# Designing a minibinder for the dioxygenase domain of prolyl 4-hydroxylase

How does a small protein grip a surface that is partly greasy and partly charged? The target here, the Fe2OG dioxygenase domain of human prolyl 4-hydroxylase subunit alpha-1, presents strands rich in aromatic and aliphatic residues beside loops carrying several acids. A binder must cover nonpolar surface while compensating any polar group it takes out of water.

Target sequence: TAEELQVANYGVGGQYEPHFDFARKDEPDAFKELGTGNRIATWLFYMSDVSAGGATVFPEVGASVWPKKGTAVFWYNLFASGEGDYSTRHAACPVLVGNKWVSNKWLHE

Starting minibinder, 64 residues: MILLLELEDGEEIIAAVVRAPDPDTGRFSPENSRSERFRVPLSESDGILDRALEVAERIRRELQ

A model of the two together, with the target as the first chain:
């Protein structure tokens, strides 16, 4: 199953600290009100170009994906065992110039 | 494993399944990573996610 599409806008200075999209073992109640399991996978859609800044970074793998309108990123948050894949930790770097429009779609078990 | 989808020229969707970034630059790119690319006309895009996931699963199995 999937959550509804979430749309976010980041103006200049907008950022999001490093995080995981899945609930960790010490967060057992994270999705109880939704009535779904953990977030097994994430789609991230870039809906705008960003002139400066605004990269999505995955520090555990040392990688960055720069905003480009029409680009999408997909990753599995969990291993097949159900354990969280900590290499999917990611952050949104500050937007320096422009506006960053993204949307997320989270798939649940 | 990370999958990149890119709209090219407003008509085609290019998919690249990227397992790891370029070790020298840290950037995700089809040329510098273990990736597989394919093209789908935008008019046939409703199957792109299924195709991309099939490619991703194949690569995932090969790397285990």
């Amino acid at each position: 199953t999937a959550e509804e599409l979430q749309v976010a806008n980041y103006g200049v200075g907008g950022q999001y600290e490093p995080h995981f999209d899945f609930a960790r073992k010490d967060e057992p109640d994270a999705f109880k009100e939704l009535g779904t399991g953990n977030r097994i996978a994430t789609w991230l859609f870039y809906m705008s170009d960003v002139s400066a800044g605004g990269a999505t970074v995955f520090p555990e793998v040392g990688a960055s994906v720069w905003p480009k309108k029409g680009t999408a990123v997909f990753w599995y948050n969990l291993f097949a065992s159900g354990e969280g894949d900590y290499s999917t930790r990611h952050a949104a770097c500050p937007v320096l110039v422009g506006n960053k429009w993204v949307s997320n779609k989270w798939l649940h078990e | 494993m990370i999958l990149l989808l890119e709209l090219e020229d407003g008509e085609e969707i290019i998919a690249a399944v990227v397992r790891a970034p370029d070790p020298d630059t840290g950037r995700f790119s089809p040329e510098n990573s273990r990736s597989e690319r394919f093209r789908v006309p935008l008019s046939e895009s409703d199957g792109i996610l299924d195709r991309a996931l099939e490619v991703a699963e194949r690569i995932r199995r090969e790397l285990q």

All structures and outcomes here are computed predictions of the interface and its quality, with no experiment behind them. Each variant is built on and compared with the reference, the best design so far. The first reference is the starting design, which has no reliably predicted placement on the target.

## 1. E6D + R27N

If the binder is given E6D + R27N, it is predicted to bind worse. An acid on its first strand shortens, and a loop loses a positive charge. Neither design docks convincingly, so contacts cannot explain the decline.

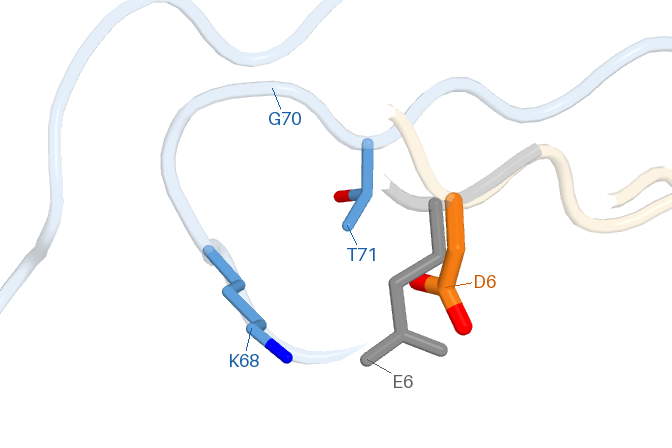
E6D, with the old side chain in gray, the new in orange, and target Lys68, Gly70 and Thr71 in blue. Each close-up shows one of several predicted models, with close polar atoms joined by dashes; some don't hold up in repeat predictions, and the text doesn't count them.

## 2. I2F + F28N

Versus the reference, I2F + F28N is modelled to bind worse. The binder gains an aromatic ring on its first strand and loses one from a loop. Its placement remains uncertain, leaving no contacts to interpret.

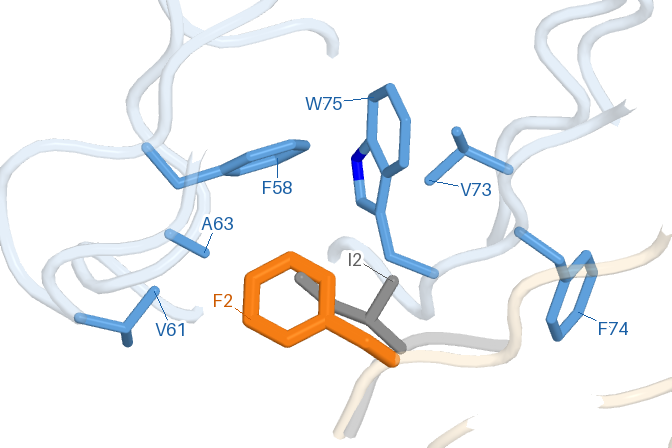
I2F with target residues including Phe58, Phe74 and Trp75.

## 3. L5A + E57F

Once L5A + E57F is in the sequence, predicted affinity is lower. A strand leucine shrinks to alanine and a helix acid becomes aromatic, again without a dependable binding geometry. The starting design remains the reference.

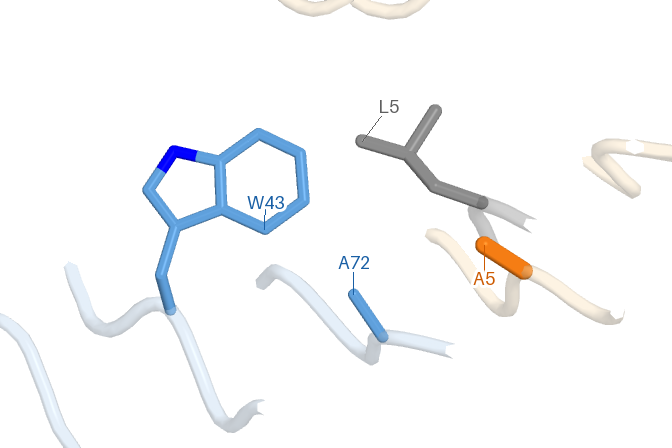
L5A with target Trp43 and Ala72.

## 4. L4I + E11D + S29D + L53D

The L4I + E11D + S29D + L53D variant is expected to bind far more avidly than the reference. A defined complex emerges: binder Ile4, on the first strand, rests against target Val65, and Asp53, on the binder's helix, hydrogen-bonds to target Tyr76. Binder Asp11 (second strand) and Asp29 (loop) have no lasting partners.

Beta-branched isoleucine suits a strand, and aspartate can accept a hydrogen bond where a leucine side chain cannot. Either may help, but their effects are not separated from the others. All four replacements carry forward.

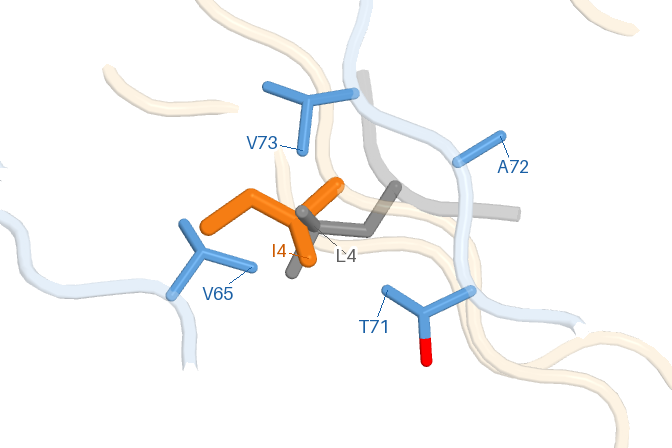
L4I with target Val65, Thr71, Ala72 and Val73.

## 5. S33V

For the S33V variant, we'd expect stronger binding than the reference's. Ser33, in a binder loop, only grazes target Val61, whereas valine settles against it. The gain probably comes from burying these nonpolar side chains together. S33V joins the reference.

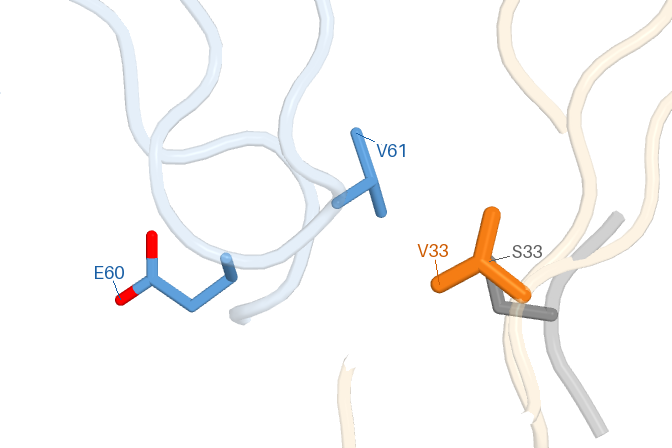
S33V with target Glu60 and Val61.

## 6. M1Y + F28N

Given M1Y + F28N, the binder is predicted to bind far worse. Its terminal Met1 lies against target Phe74 and Tyr76, pairing with the latter through a backbone hydrogen bond. Tyrosine keeps only the packing against Tyr76. Binder Asn28 loses the contact Phe28 makes with target Glu60, and binder Asp53 also lets go of Tyr76. A flexible methionine may fit where a rigid ring cannot, although F28N could share the blame.

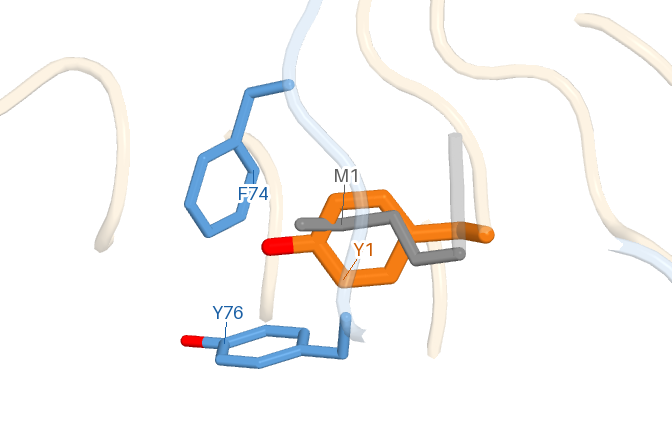
M1Y with target Phe74 and Tyr76.

## 7. S45A

Against the reference, S45A binds about equally well in the prediction. Neither residue at this binder loop position engages the target, so the hydroxyl appears dispensable. The reference keeps serine.

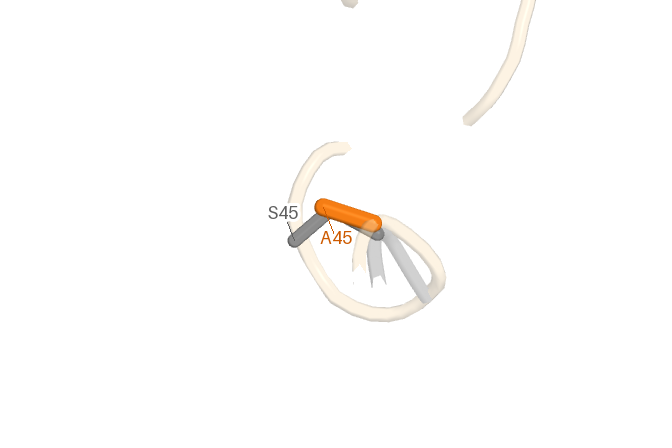
S45A, with no target residue near enough to draw.

## 8. I2L + L49K

With I2L + L49K in place, computed affinity is far lower. In the reference, binder Ile2 (first strand) contacts target Phe58 and Trp75, while binder Leu49 (helix) meets target Trp43 and Phe74. The variant can no longer be placed reliably. Pushing a charged lysine into an aromatic patch is a plausible cause, though altered branching at position 2 may also matter.

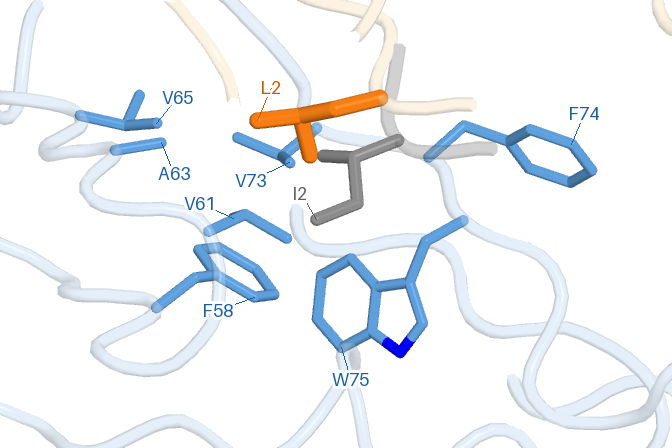
I2L with target residues including Phe58 and Trp75.

## 9. L7D

The L7D variant is predicted to bind far less avidly than the reference. Leu7, on the binder's first strand, lies over target Gly70, a contact that aspartate gives up. Further along, binder Met1 loses its backbone bond to target Tyr76, and binder Ile2 leaves target Trp75. Aspartate is charged and a poor strand former, so it may unsettle the whole segment.

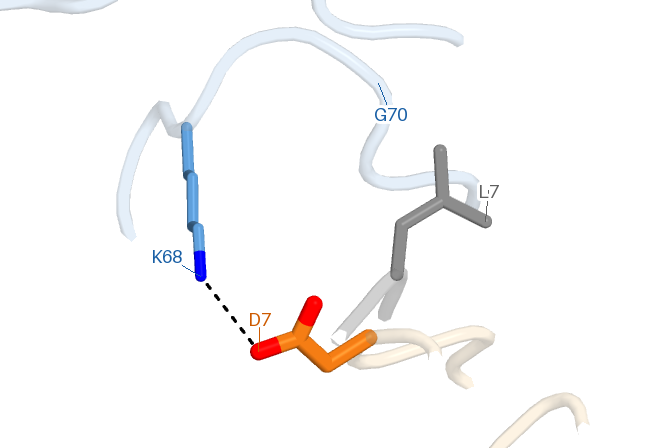
L7D with target Lys68 and Gly70.

## 10. I4K + T25S + G47R + D53E

For I4K + T25S + G47R + D53E, we'd expect much weaker binding. Yet binder Lys4 still touches target Val65, and binder Glu53 retains both packing and hydrogen bonding with target Tyr76. Binder loop positions 25 and 47 have no stable partner before or after. These contacts do not explain the large loss.

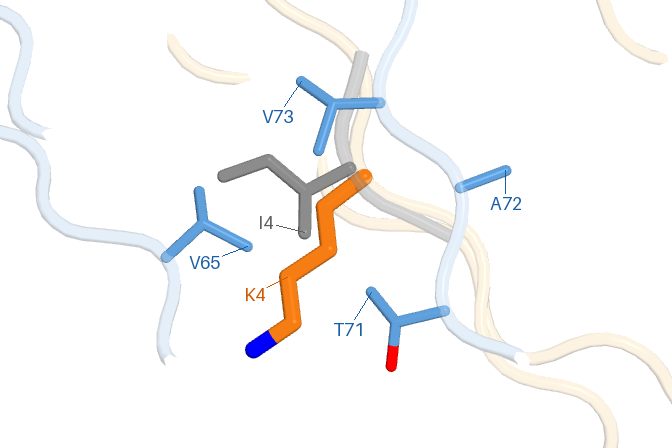
I4K with target Val65, Thr71, Ala72 and Val73.

## 11. E6Q + V33L

If the binder receives E6Q + V33L, it is expected to bind worse. Its position 6 skims target Thr71 either way, and its Leu33 meets target Val61 as valine does. However, binder Ile2 loses contact with target Trp75. The larger leucine might shift the fit, but neither replacement is tested alone.

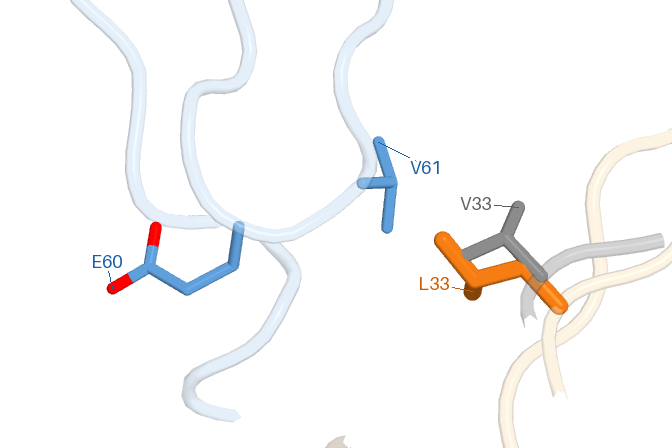
V33L with target Glu60 and Val61.

## 12. R19V + E31R

Compared with the reference, R19V + E31R is modelled to bind better. Binder positions 19 (second strand) and 31 (loop) make no persistent target contact in either design. Instead, binder Arg27 now leans on target Phe79, which binder Pro23 leaves, and forms a salt bridge with target Glu83. The benefit seems indirect, perhaps because redistributed charge repositions the loop. Both replacements enter the reference.

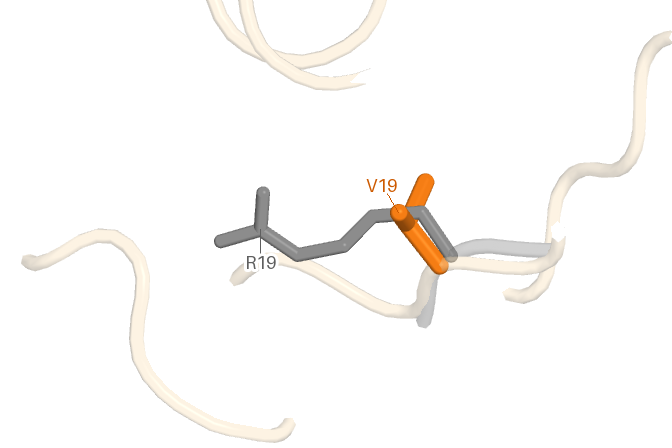
R19V, with no target residue within drawing range.

## 13. D46S

Once D46S is introduced, predicted affinity is essentially unchanged. This binder loop position holds no steady contact as either aspartate or serine, suggesting that its charge matters little. The replacement is not kept.

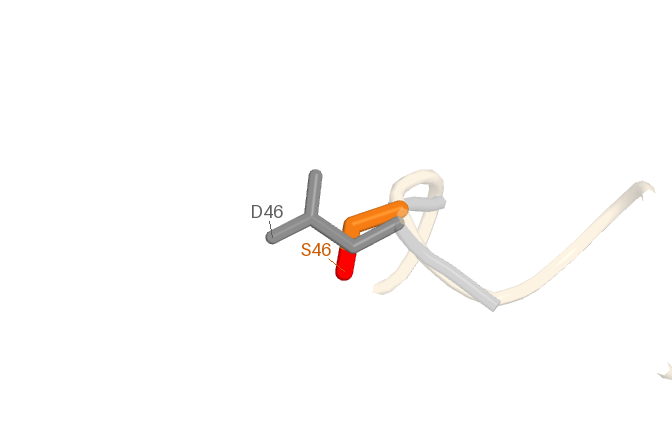
D46S, with no target residue close enough to show.

## 14. D24R

The D24R variant is expected to bind less avidly than the reference. In the binder loop, Asp24 has no stable partner, whereas Arg24 contacts target Phe79, hydrogen-bonds to target Ser81 and forms a salt bridge with target Glu83. Binder Asp22 and Pro23 also reach Phe79, but binder Arg27 loses both Phe79 and Glu83. The arginines appear to compete for one site, and the new contacts may not repay the rearrangement.

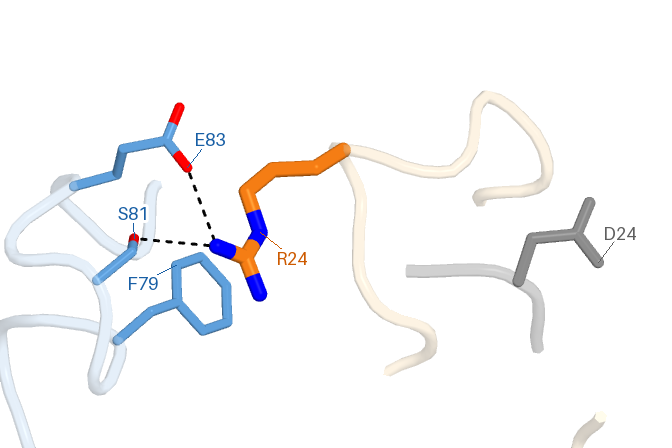
D24R with target Phe79, Ser81 and Glu83, the old binder superimposed on the new pose.

## 15. R27E + D53N

For R27E + D53N, we'd expect binding to be weaker than the reference's. Binder Asn53 preserves the hydrogen bond and packing with target Tyr76, but binder Glu27 loses the arginine's hold on target Phe79 and Glu83. Charge reversal near a target acid is the likelier cause, though it is not isolated.

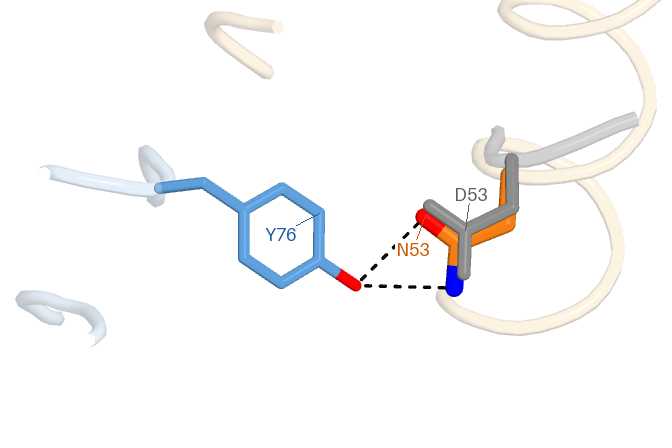
D53N with target Tyr76.

## 16. L5K

Given L5K, the binder is predicted to bind about as well as before. Leucine and lysine at this strand position both contact target Trp43 and Ala72 and share a backbone hydrogen bond with Ala72. Lysine's methylene chain probably stands in for leucine while its charged tip stays in water. The reference retains leucine.

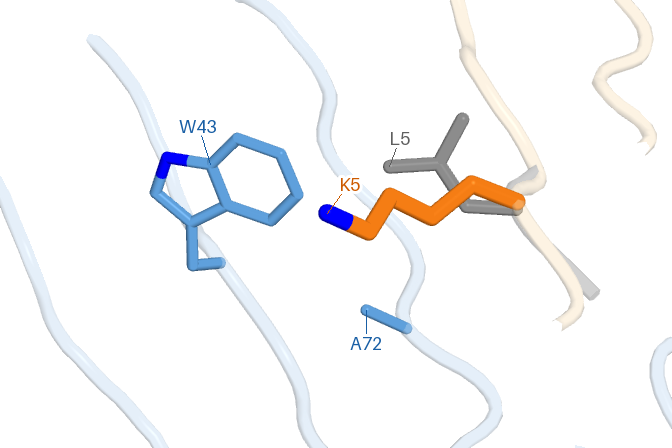
L5K with target Trp43 and Ala72.

## 17. L3K + I4Y + L5K + F28M

Versus the reference, L3K + I4Y + L5K + F28M is computed to bind far worse, and no trustworthy complex remains. In the reference, binder Leu3 makes packing and backbone contacts with target Phe74, binder Ile4 meets target Val65, and binder Phe28 touches target Glu60 and Ser87. Since L5K alone is tolerated, the other replacements or their combination with it presumably do the damage.

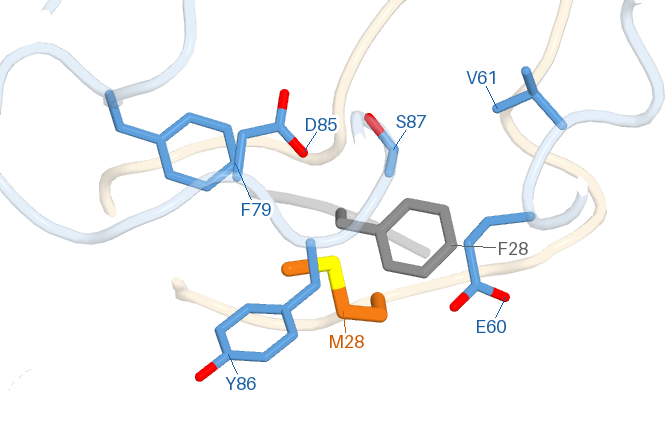
F28M with target residues including Glu60 and Ser87, the variant superimposed on the earlier design's pose.

## 18. R27L + F28Y

With R27L + F28Y in the sequence, expected affinity is lower. Both binder loop positions disengage: 27 from target Phe79 and Glu83, and 28 from target Glu60 and Ser87. Binder Pro23 returns to Phe79, while binder Asp24 comes close to the like-charged Glu83. The lost salt bridge, this repulsion and the added hydroxyl could each contribute.

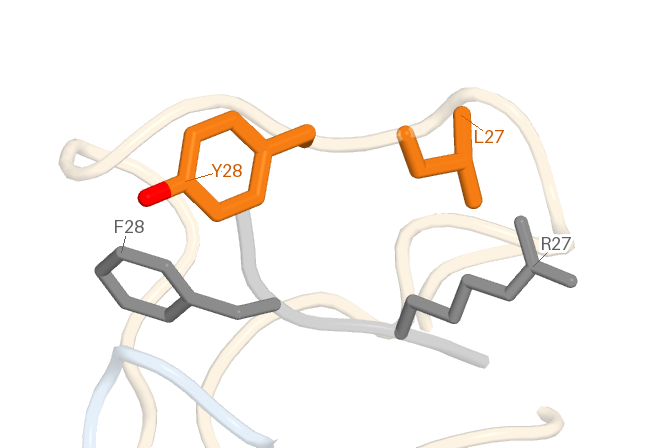
R27L + F28Y, the old binder superimposed on the new pose, with no target residue near enough to draw.

## The resulting design

The best design is variant 12, which carries L4I + E11D + R19V + S29D + E31R + S33V + L53D. Its interface is confidently modelled, and it is predicted to bind far better than the start.

Final sequence: MILILELEDGDEIIAAVVVAPDPDTGRFDPRNVRSERFRVPLSESDGILDRADEVAERIRRELQ

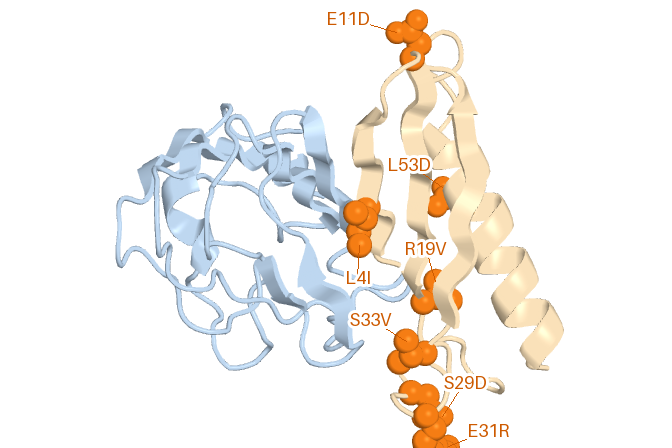
The final complex, with the target in pale blue, the binder in pale orange, and side chains that differ from the start as orange spheres.

## What this target wants

The predictions favor a largely nonpolar binder strand, with Met1, Leu3 and Leu5 making backbone hydrogen bonds to target Tyr76, Phe74 and Ala72, respectively. Between them, binder Ile2 covers target Phe58 and Trp75, and binder Ile4 covers target Val65. Position 5 also accepts lysine. The binder's helix adds nonpolar Leu49 against target Phe74 and a hydrogen-bonding residue, Asp53, at target Tyr76.

At the target's loops, the favored design sets binder Val18 and Val33 against target Val61, binder Phe28 against target Glu60 and Ser87, and the binder's positive Arg27 against target Phe79 and Glu83.

The predictions argue against aspartate at binder position 7 and a competing arginine at 24. Less certainly, because these replacements come in groups, they also discourage tyrosine at 1, lysine at 3 or 49, lysine or tyrosine at 4, and giving up Arg27 or Phe28.